Biochemist: How does a binder grip a site built largely from loops, where charged side chains and backbone groups that water readily solvates lie beside nonpolar surface? That is the problem on this bacterial putative N-acetylmannosamine-6-phosphate 2-epimerase.

The target sequence is: MPLDFKALDNGLIVSCQPVKGGAMDKAEMVVGFALAAIDGGAGALRIESAEYVAAVRAATDKTIIGLVKRDLDDTPVRITPWLEDVDALAKAGADIIAYDATQRVRPASTKAIIERIHSHGRAAMADCSVIADAEQALAEGADVVGSTLAGYTGPVEPTEPDFALMTAMRKLTPHVVAEGNVRTPAQAQQALASGASMVVVGSAITRPEYVTSWFKAALDETIAKAGA

The starting minibinder, of 91 residues, is: SDPDLSGMSEDEQILYYLKASWKALSQARKLIKKGGPGVSSSDRARFAELSDEFNAIVDSDDKPALPPAQDLLAALRALRDKLAADYAARQ

In silico complex, binder last:
């Protein structure tokens, strides 16, 4: 049964990925964030690990984008790198499975990943860094493209969403997910205006350690100026 | 050294061998790059052959059997060890 992307149009996706090893890195906390996000109007969730996908699936029928993060030798590719990861996410109840769509060396090819996702009747979301990643992913049969890795394949980590990439992707497909550095409602509005059909917000909603640090840094700067 | 796999299911053992093979392949790739022109054409050809075998197994719709996964790891480790010894001998 193909996913109805019209039902997700102009919608909010909340990524509930706690800080690894942090206070919220527990299944019950991830479920709590997911249910709170749904109460706040999220139409879908993005969840890391088969364990956490299964826990969230048991708590809600909302659309789940699942992924597995692994650190691999000699490649920065880490999002859903094995066919066995695809199988586990599908079994756990992910409706959409996200994978690293960049053109970097990896164990399982992107084509094999997409074919395996489709063999489970699930939709494939290509996490892209540049427009060429989206072009290849769509040619290989990906259902959705996302700006997730924009700026992460270069030497400087990005601090803002890549709106230009969203616009370029929209010329290729109507199914574009804005993800990465969406920290404010205004940036979410701008993502839609730039061509995204769905917007993912993560840290600004579900990593309170990060949000706390933003407030603390602002106060520290103000106090340092006052005490100079 | 490899951990005791006897408590794992066959699927878990196969995945262990594939992950270990990725590591050995990556180590061999580094050694080929590091050795540059000093790496023989036969070792480069063997690396390409084992790399193709790894990709075919990993990308396959068919679940790999345990003996082929074990054999691949052994072959990759043998190549890695030869490349390392050859590099050290040239230093």

Structural biologist: All the structures and binding effects we discuss are predicted by computation, and none is measured. Each candidate is made from the best design so far and compared with it.

Biochemist: In the binder's second helix, Phe54 rests against the target's Trp82 and Pro107. What does p.Phe54Tyr do?

Structural biologist: Predicted binding is about unchanged, so Phe54 stays. Tyrosine keeps Pro107 and hydrogen-bonds to its backbone, but leaves Trp82. With contacts also shifting elsewhere, gains and losses may cancel.

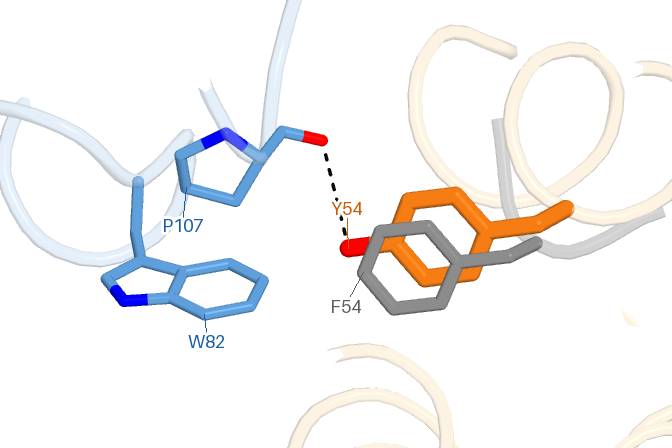
The p.Phe54Tyr substitution, with the old side chain gray, the new one orange, and target Trp82 and Pro107 blue. Only one of the repeated predictions is pictured each time, with dashes for its possible hydrogen bonds; the text goes by what most predictions agree on, which may be fewer bonds.

Biochemist: Binder Arg29, in the first helix, only grazes target Val105. What about p.Arg29Leu?

Structural biologist: It is computed to be strongly unfavorable, and no reliable pose emerges. That faint contact does not explain so large a loss.

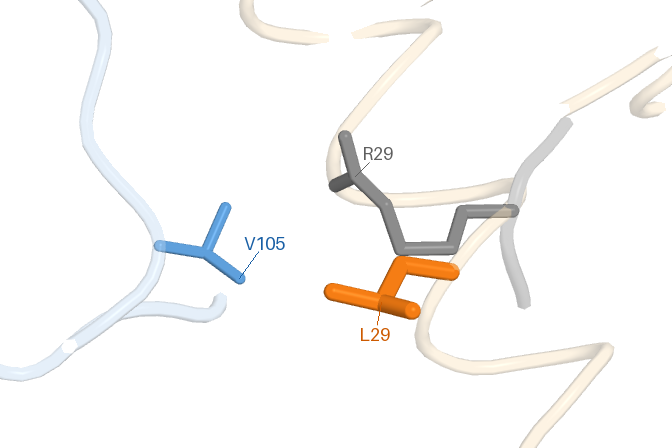
The p.Arg29Leu substitution beside target Val105.

Biochemist: And p.Phe54Lys, replacing the ring that meets target Trp82 and Pro107?

Structural biologist: That is predicted to impair binding greatly, leaving the binder's placement uncertain. Since tyrosine is tolerated, this patch probably prefers an aromatic ring to a flexible, charged chain.

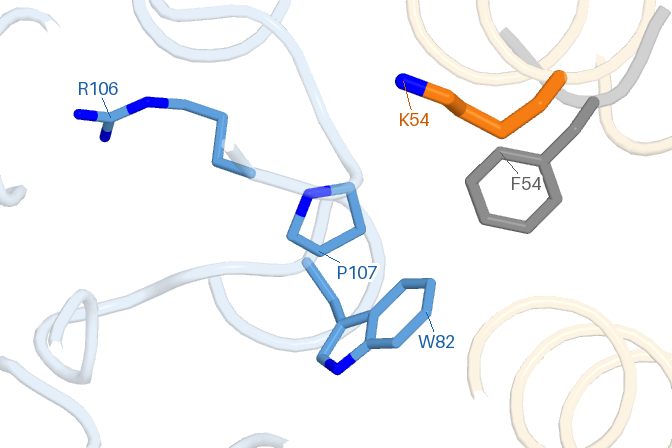
The p.Phe54Lys variant laid onto the earlier design's pose, with target Trp82, Arg106 and Pro107.

Biochemist: Suppose p.Ser26Lys accompanies p.Arg29Leu in the first helix. The serine touches target Asp74, and the arginine skims Val105.

Structural biologist: The pair is computed to be highly unfavorable, with no dependable bound arrangement. Leucine alone is already damaging, so the lysine's share is unclear.

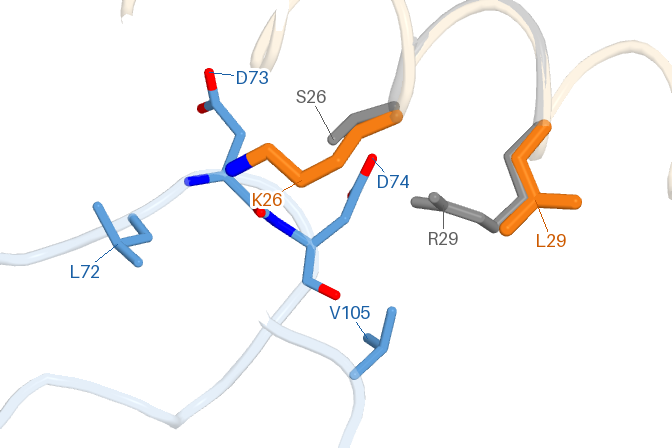
The p.Ser26Lys and p.Arg29Leu variant laid onto the earlier design's pose, with target Asp73, Asp74 and Val105.

Biochemist: On that helix, Lys23 brushes target Asp73, and Lys30 forms a salt bridge with target Asp74. How does p.Lys23Arg with p.Lys30Ile fare?

Structural biologist: It is predicted to impair binding, so the starting design stands. Removing the salt bridge may contribute, but the pose is too uncertain to say.

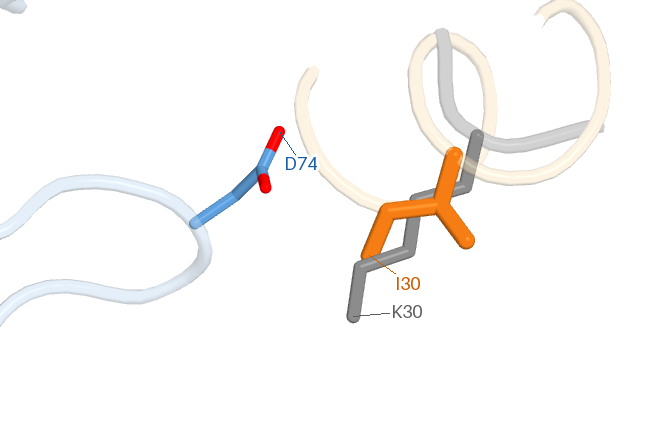
The p.Lys30Ile substitution beside target Asp74.

Biochemist: Binder Asp59, in the second helix, hydrogen-bonds to the side chain and backbone of target Ser109 and touches Ala112. What follows from p.Asp59Asn?

Structural biologist: It is computed to be favorable and becomes the best design so far. The neutral amide makes the same contacts, so they do not explain the gain.

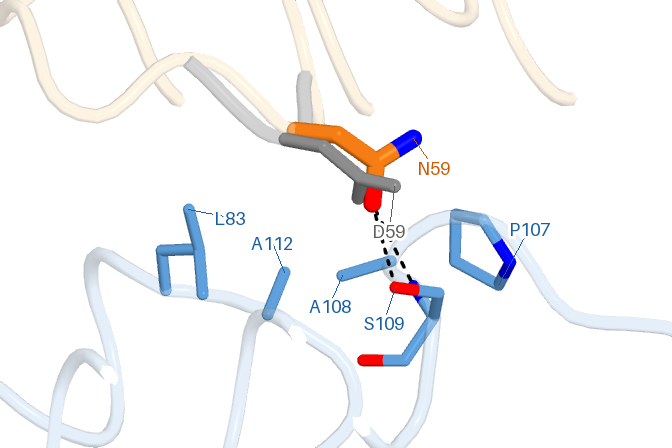
The p.Asp59Asn substitution with target Ala108, Ser109 and Ala112.

Biochemist: Binder Leu15, in the first helix, now lies against target Trp82 and Glu84, while binder Pro64, in a loop, hardly reaches Glu84. What of p.Leu15Met with p.Pro64Tyr?

Structural biologist: Together they are predicted to impair binding and are dropped. Methionine keeps leucine's partners, and tyrosine finds no lasting one. Binder Arg29 gains a salt bridge to target Asp74, but binder Asn59 loses its bond to the target's Ser109 side chain. That loss, or a loop loosened without proline, could be responsible.

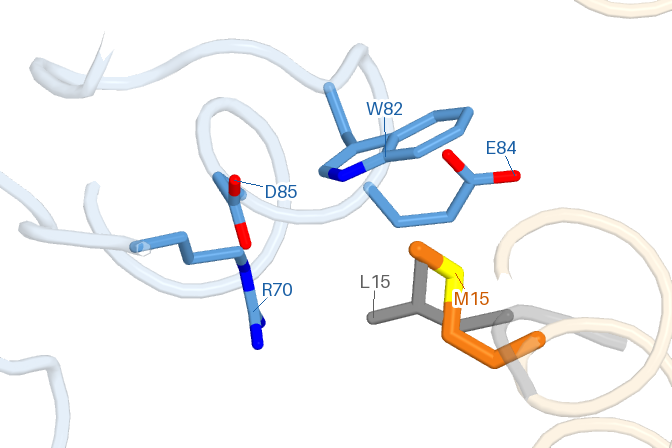
The p.Leu15Met substitution with target Arg70, Trp82 and Glu84.

Biochemist: What if that leucine, against target Trp82 and Glu84, changes alone through p.Leu15Phe?

Structural biologist: This is predicted to improve binding greatly, and it is carried forward. Phenylalanine keeps both partners and reaches target Arg70, so its broad ring probably covers this surface better. Binder Arg29 also pairs with target Asp74, although binder Leu18 and Lys23 lose some packing.

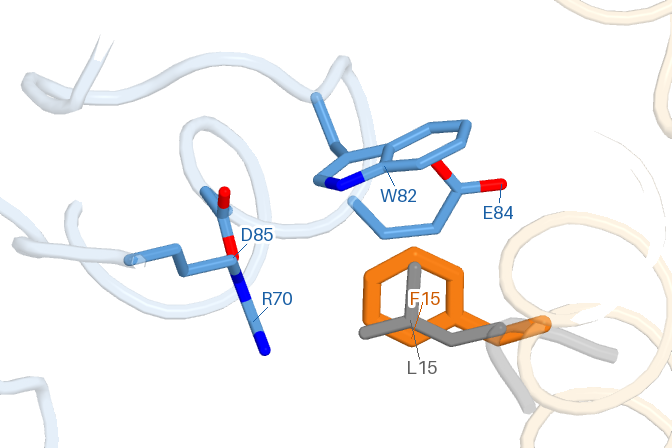
The p.Leu15Phe substitution with target Arg70, Trp82 and Glu84.

Biochemist: With binder Arg29 now bridging to target Asp74, what does p.Arg29His give?

Structural biologist: The change is computed to be unfavorable, so arginine stays. Histidine holds no steady target contact, plausibly because it is shorter and mostly uncharged.

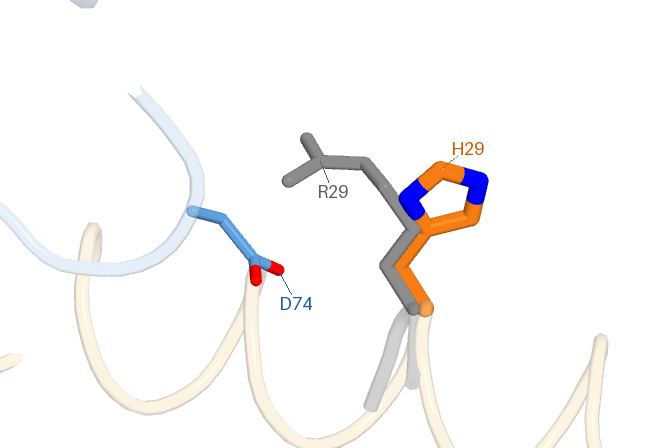
The p.Arg29His substitution beside target Asp74.

Biochemist: Consider p.Leu18Lys with p.Asn59Asp. The leucine, in the first helix, scarcely meets target Trp82 and Glu84, and the asparagine bonds to Ser109 and touches Ala112.

Structural biologist: This candidate is predicted to improve binding, and both substitutions are kept. Binder Lys18 lies along target Trp82 and forms a salt bridge with Glu84, which suits a hydrocarbon chain with a charged tip. The restored Asp59 keeps the same partners, while binder Asp61 pairs with target Arg116 and binder Ser26 reaches target Asp73. Lysine is the likelier contributor, given the earlier preference for asparagine, but it is not tested alone.

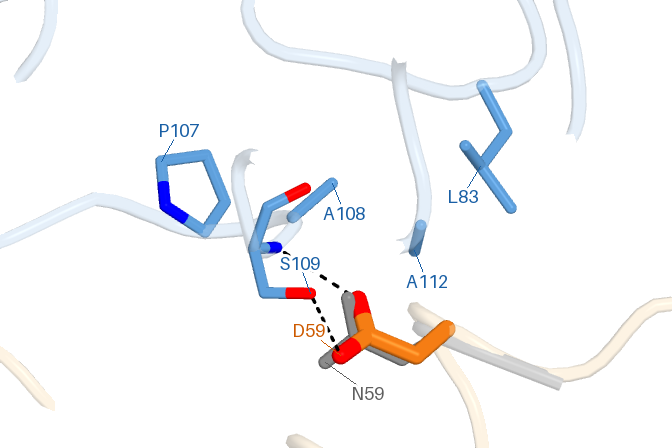
The p.Asn59Asp substitution with target Ala108, Ser109 and Ala112.

Biochemist: How about p.Phe15Ile with p.Lys30Ile? The ring spans target Arg70, Trp82 and Glu84, and the lysine now simply rests on Asp74.

Structural biologist: That combination is computed to be unfavorable and is set aside. Binder Ile30 still touches target Asp74, but binder Ile15 retains only Glu84. Lost aromatic coverage is a reasonable suspect, though either substitution could matter.

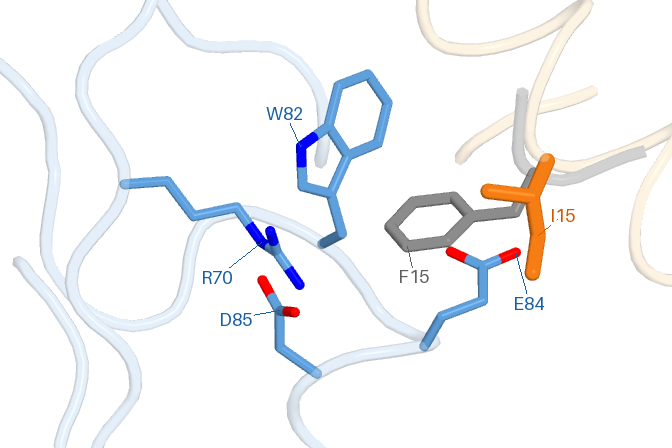
The p.Phe15Ile substitution with target Arg70, Trp82 and Glu84.

Biochemist: Binder Asn55, in the second helix, just brushes target Pro107, and Asp61, in the following loop, pairs with target Arg116. What happens with p.Asn55Gln and p.Asp61Pro?

Structural biologist: They are computed to be favorable, giving a new best design so far. The longer glutamine hydrogen-bonds to the backbone of target Pro107, and proline's backbone bonds to Arg116, although binder Val58 leaves target Ala108. Added reach and a stiffer loop may both help.

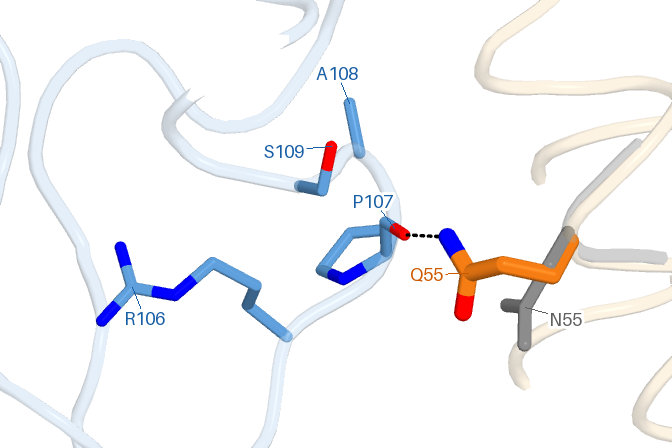
The p.Asn55Gln substitution with target Arg106, Pro107 and Ala108.

Biochemist: Binder Trp22, in the first helix, nestles among target Thr75, Trp82, Val105, Arg106 and Pro107 and bonds to the Asp73 backbone. What if p.Trp22Met comes with p.Pro61Asp, replacing the proline that bonds to target Arg116?

Structural biologist: They are predicted to impair binding severely, and neither is kept. Aspartate regains its salt bridge. Methionine picks up target Asp74 but loses Thr75, Val105 and the hydrogen bond, and binder Ser26, Arg29 and Phe54 also shed contacts. The indole probably organizes this region, though its effect is not isolated.

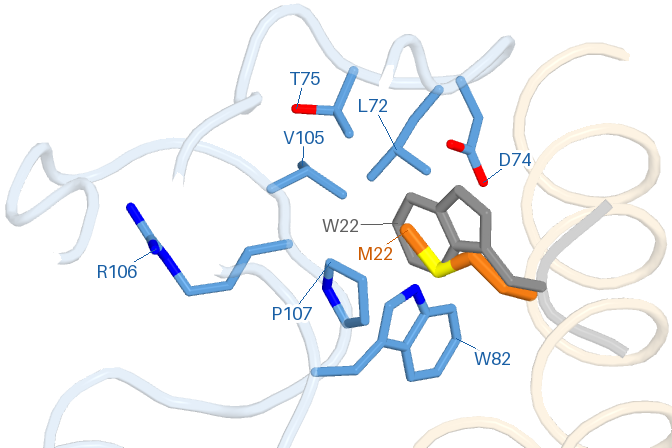
The p.Trp22Met substitution with target Thr75, Trp82, Val105, Arg106 and Pro107.

Biochemist: And p.Ser26Asn with p.Asp59Trp? The serine touches target Asp73 and Asp74, and the aspartate bonds to Ser109 beside Ala112.

Structural biologist: This pair is computed to be very unfavorable. Asparagine keeps only Asp74. Tryptophan lies against target Ala108, Ser109 and Ala112 and bonds to the Pro107 backbone, but forfeits the Ser109 hydrogen bonds. Among other shifts, target Asp74 trades its salt bridge from binder Arg29 to Lys30. Bulk may be a poor replacement for well-placed polar bonds, though asparagine could share the blame.

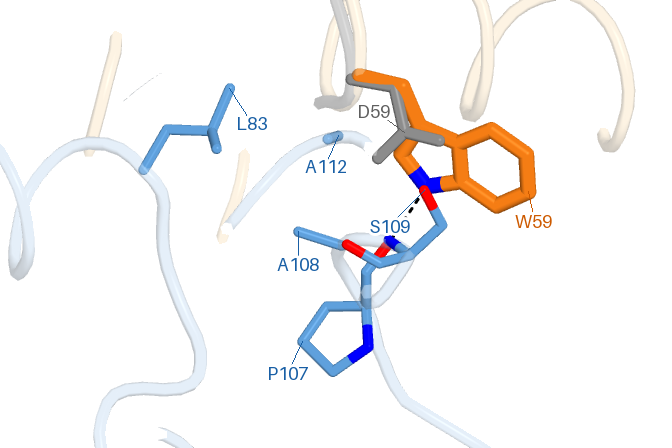
The p.Asp59Trp substitution with target Pro107, Ala108, Ser109 and Ala112.

Biochemist: Take p.Arg29Pro with p.Phe54Arg, where the old arginine pairs with target Asp74 and the ring meets Trp82 and Pro107.

Structural biologist: These are predicted to impair binding. Proline has no stable target partner and may distort the helix. Binder Arg54 touches target Pro107 and bonds to its backbone, but misses Trp82. Either change could account for the decline.

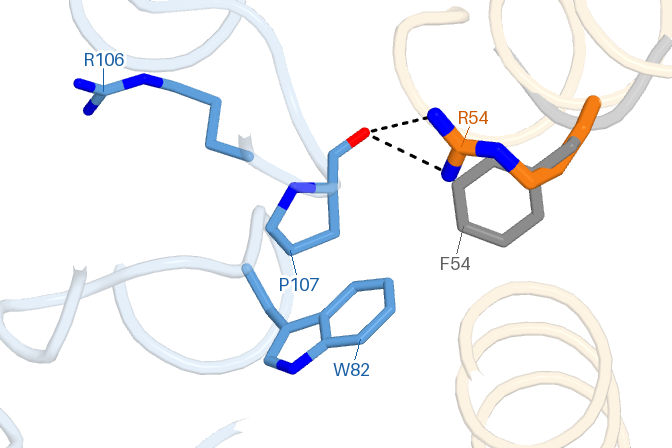
The p.Phe54Arg substitution with target Trp82, Arg106 and Pro107.

Biochemist: What does p.Ser26Ala do, where serine sits against target Asp73 and Asp74?

Structural biologist: It is computed to be roughly neutral, and serine stays. Alanine keeps both contacts, suggesting that the hydroxyl adds little.

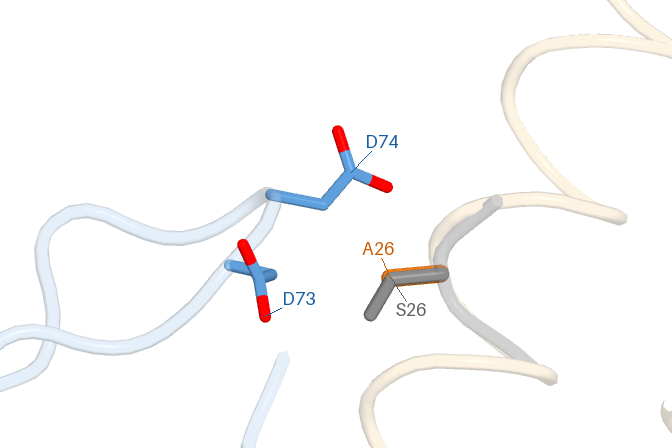
The p.Ser26Ala substitution with target Asp73 and Asp74.

Biochemist: Binder Val58, in the second helix, leans on target Trp82. What about p.Val58Met?

Structural biologist: Methionine is predicted to impair binding, so valine remains. It reaches target Pro107 as well as Trp82, but binder Lys18 and Phe54 both lose Trp82. The longer chain seems to crowd out its neighbors.

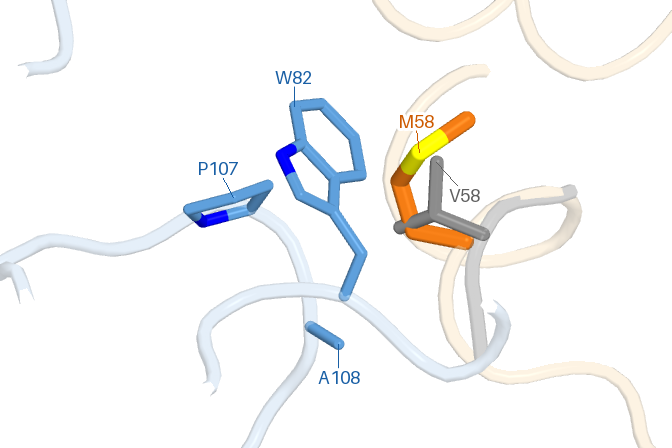
The p.Val58Met substitution with target Trp82, Pro107 and Ala108.

Biochemist: Which design ranks highest overall?

Structural biologist: The one carrying p.Leu15Phe, p.Leu18Lys, p.Asn55Gln and p.Asp61Pro, which together are predicted to improve binding greatly over the start, with a confidently modelled interface.

Its sequence is: SDPDLSGMSEDEQIFYYKKASWKALSQARKLIKKGGPGVSSSDRARFAELSDEFQAIVDSPDKPALPPAQDLLAALRALRDKLAADYAARQ

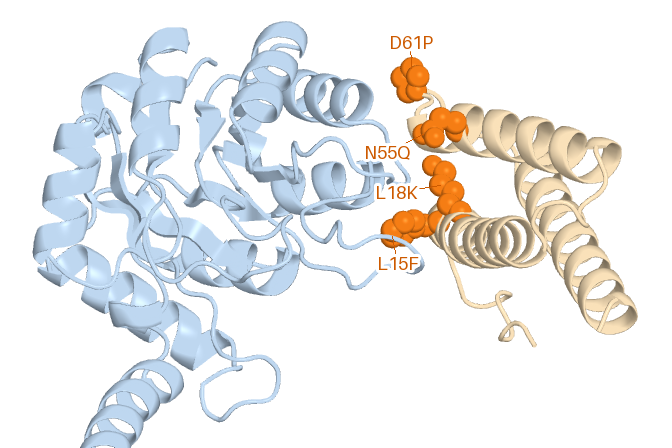
The whole final complex, with the target pale blue, the binder pale orange, and side chains that differ from the start as orange spheres.

Biochemist: So what does this target want from a binder?

Structural biologist: The predictions favor aromatic packing around the target's Trp82 and Pro107, supplied by binder Phe15, Trp22 and Phe54, with tyrosine tolerated at 54 and a compact Val58 alongside. Around that core they favor long, positive side chains, with binder Lys18 meeting target Glu84 and binder Arg29 meeting target Asp74. A small residue suffices at binder position 26.

Hydrogen bonds complete the modelled interface: binder Gln55 to the target's Pro107 backbone, aspartate or asparagine at binder position 59 to target Ser109, and the binder's Pro61 backbone to target Arg116. Support for Lys18, Trp22, Gln55 and Pro61 comes only from paired substitutions.

The predictions argue against a positive charge at binder position 54, a longer chain at 58, or replacing Arg29. Less directly, they also discourage removing the rings at 15 and 22, isoleucine at 30, and added bulk at 26 or 59. An extra contact appears to be worth little if it costs the packing around target Trp82.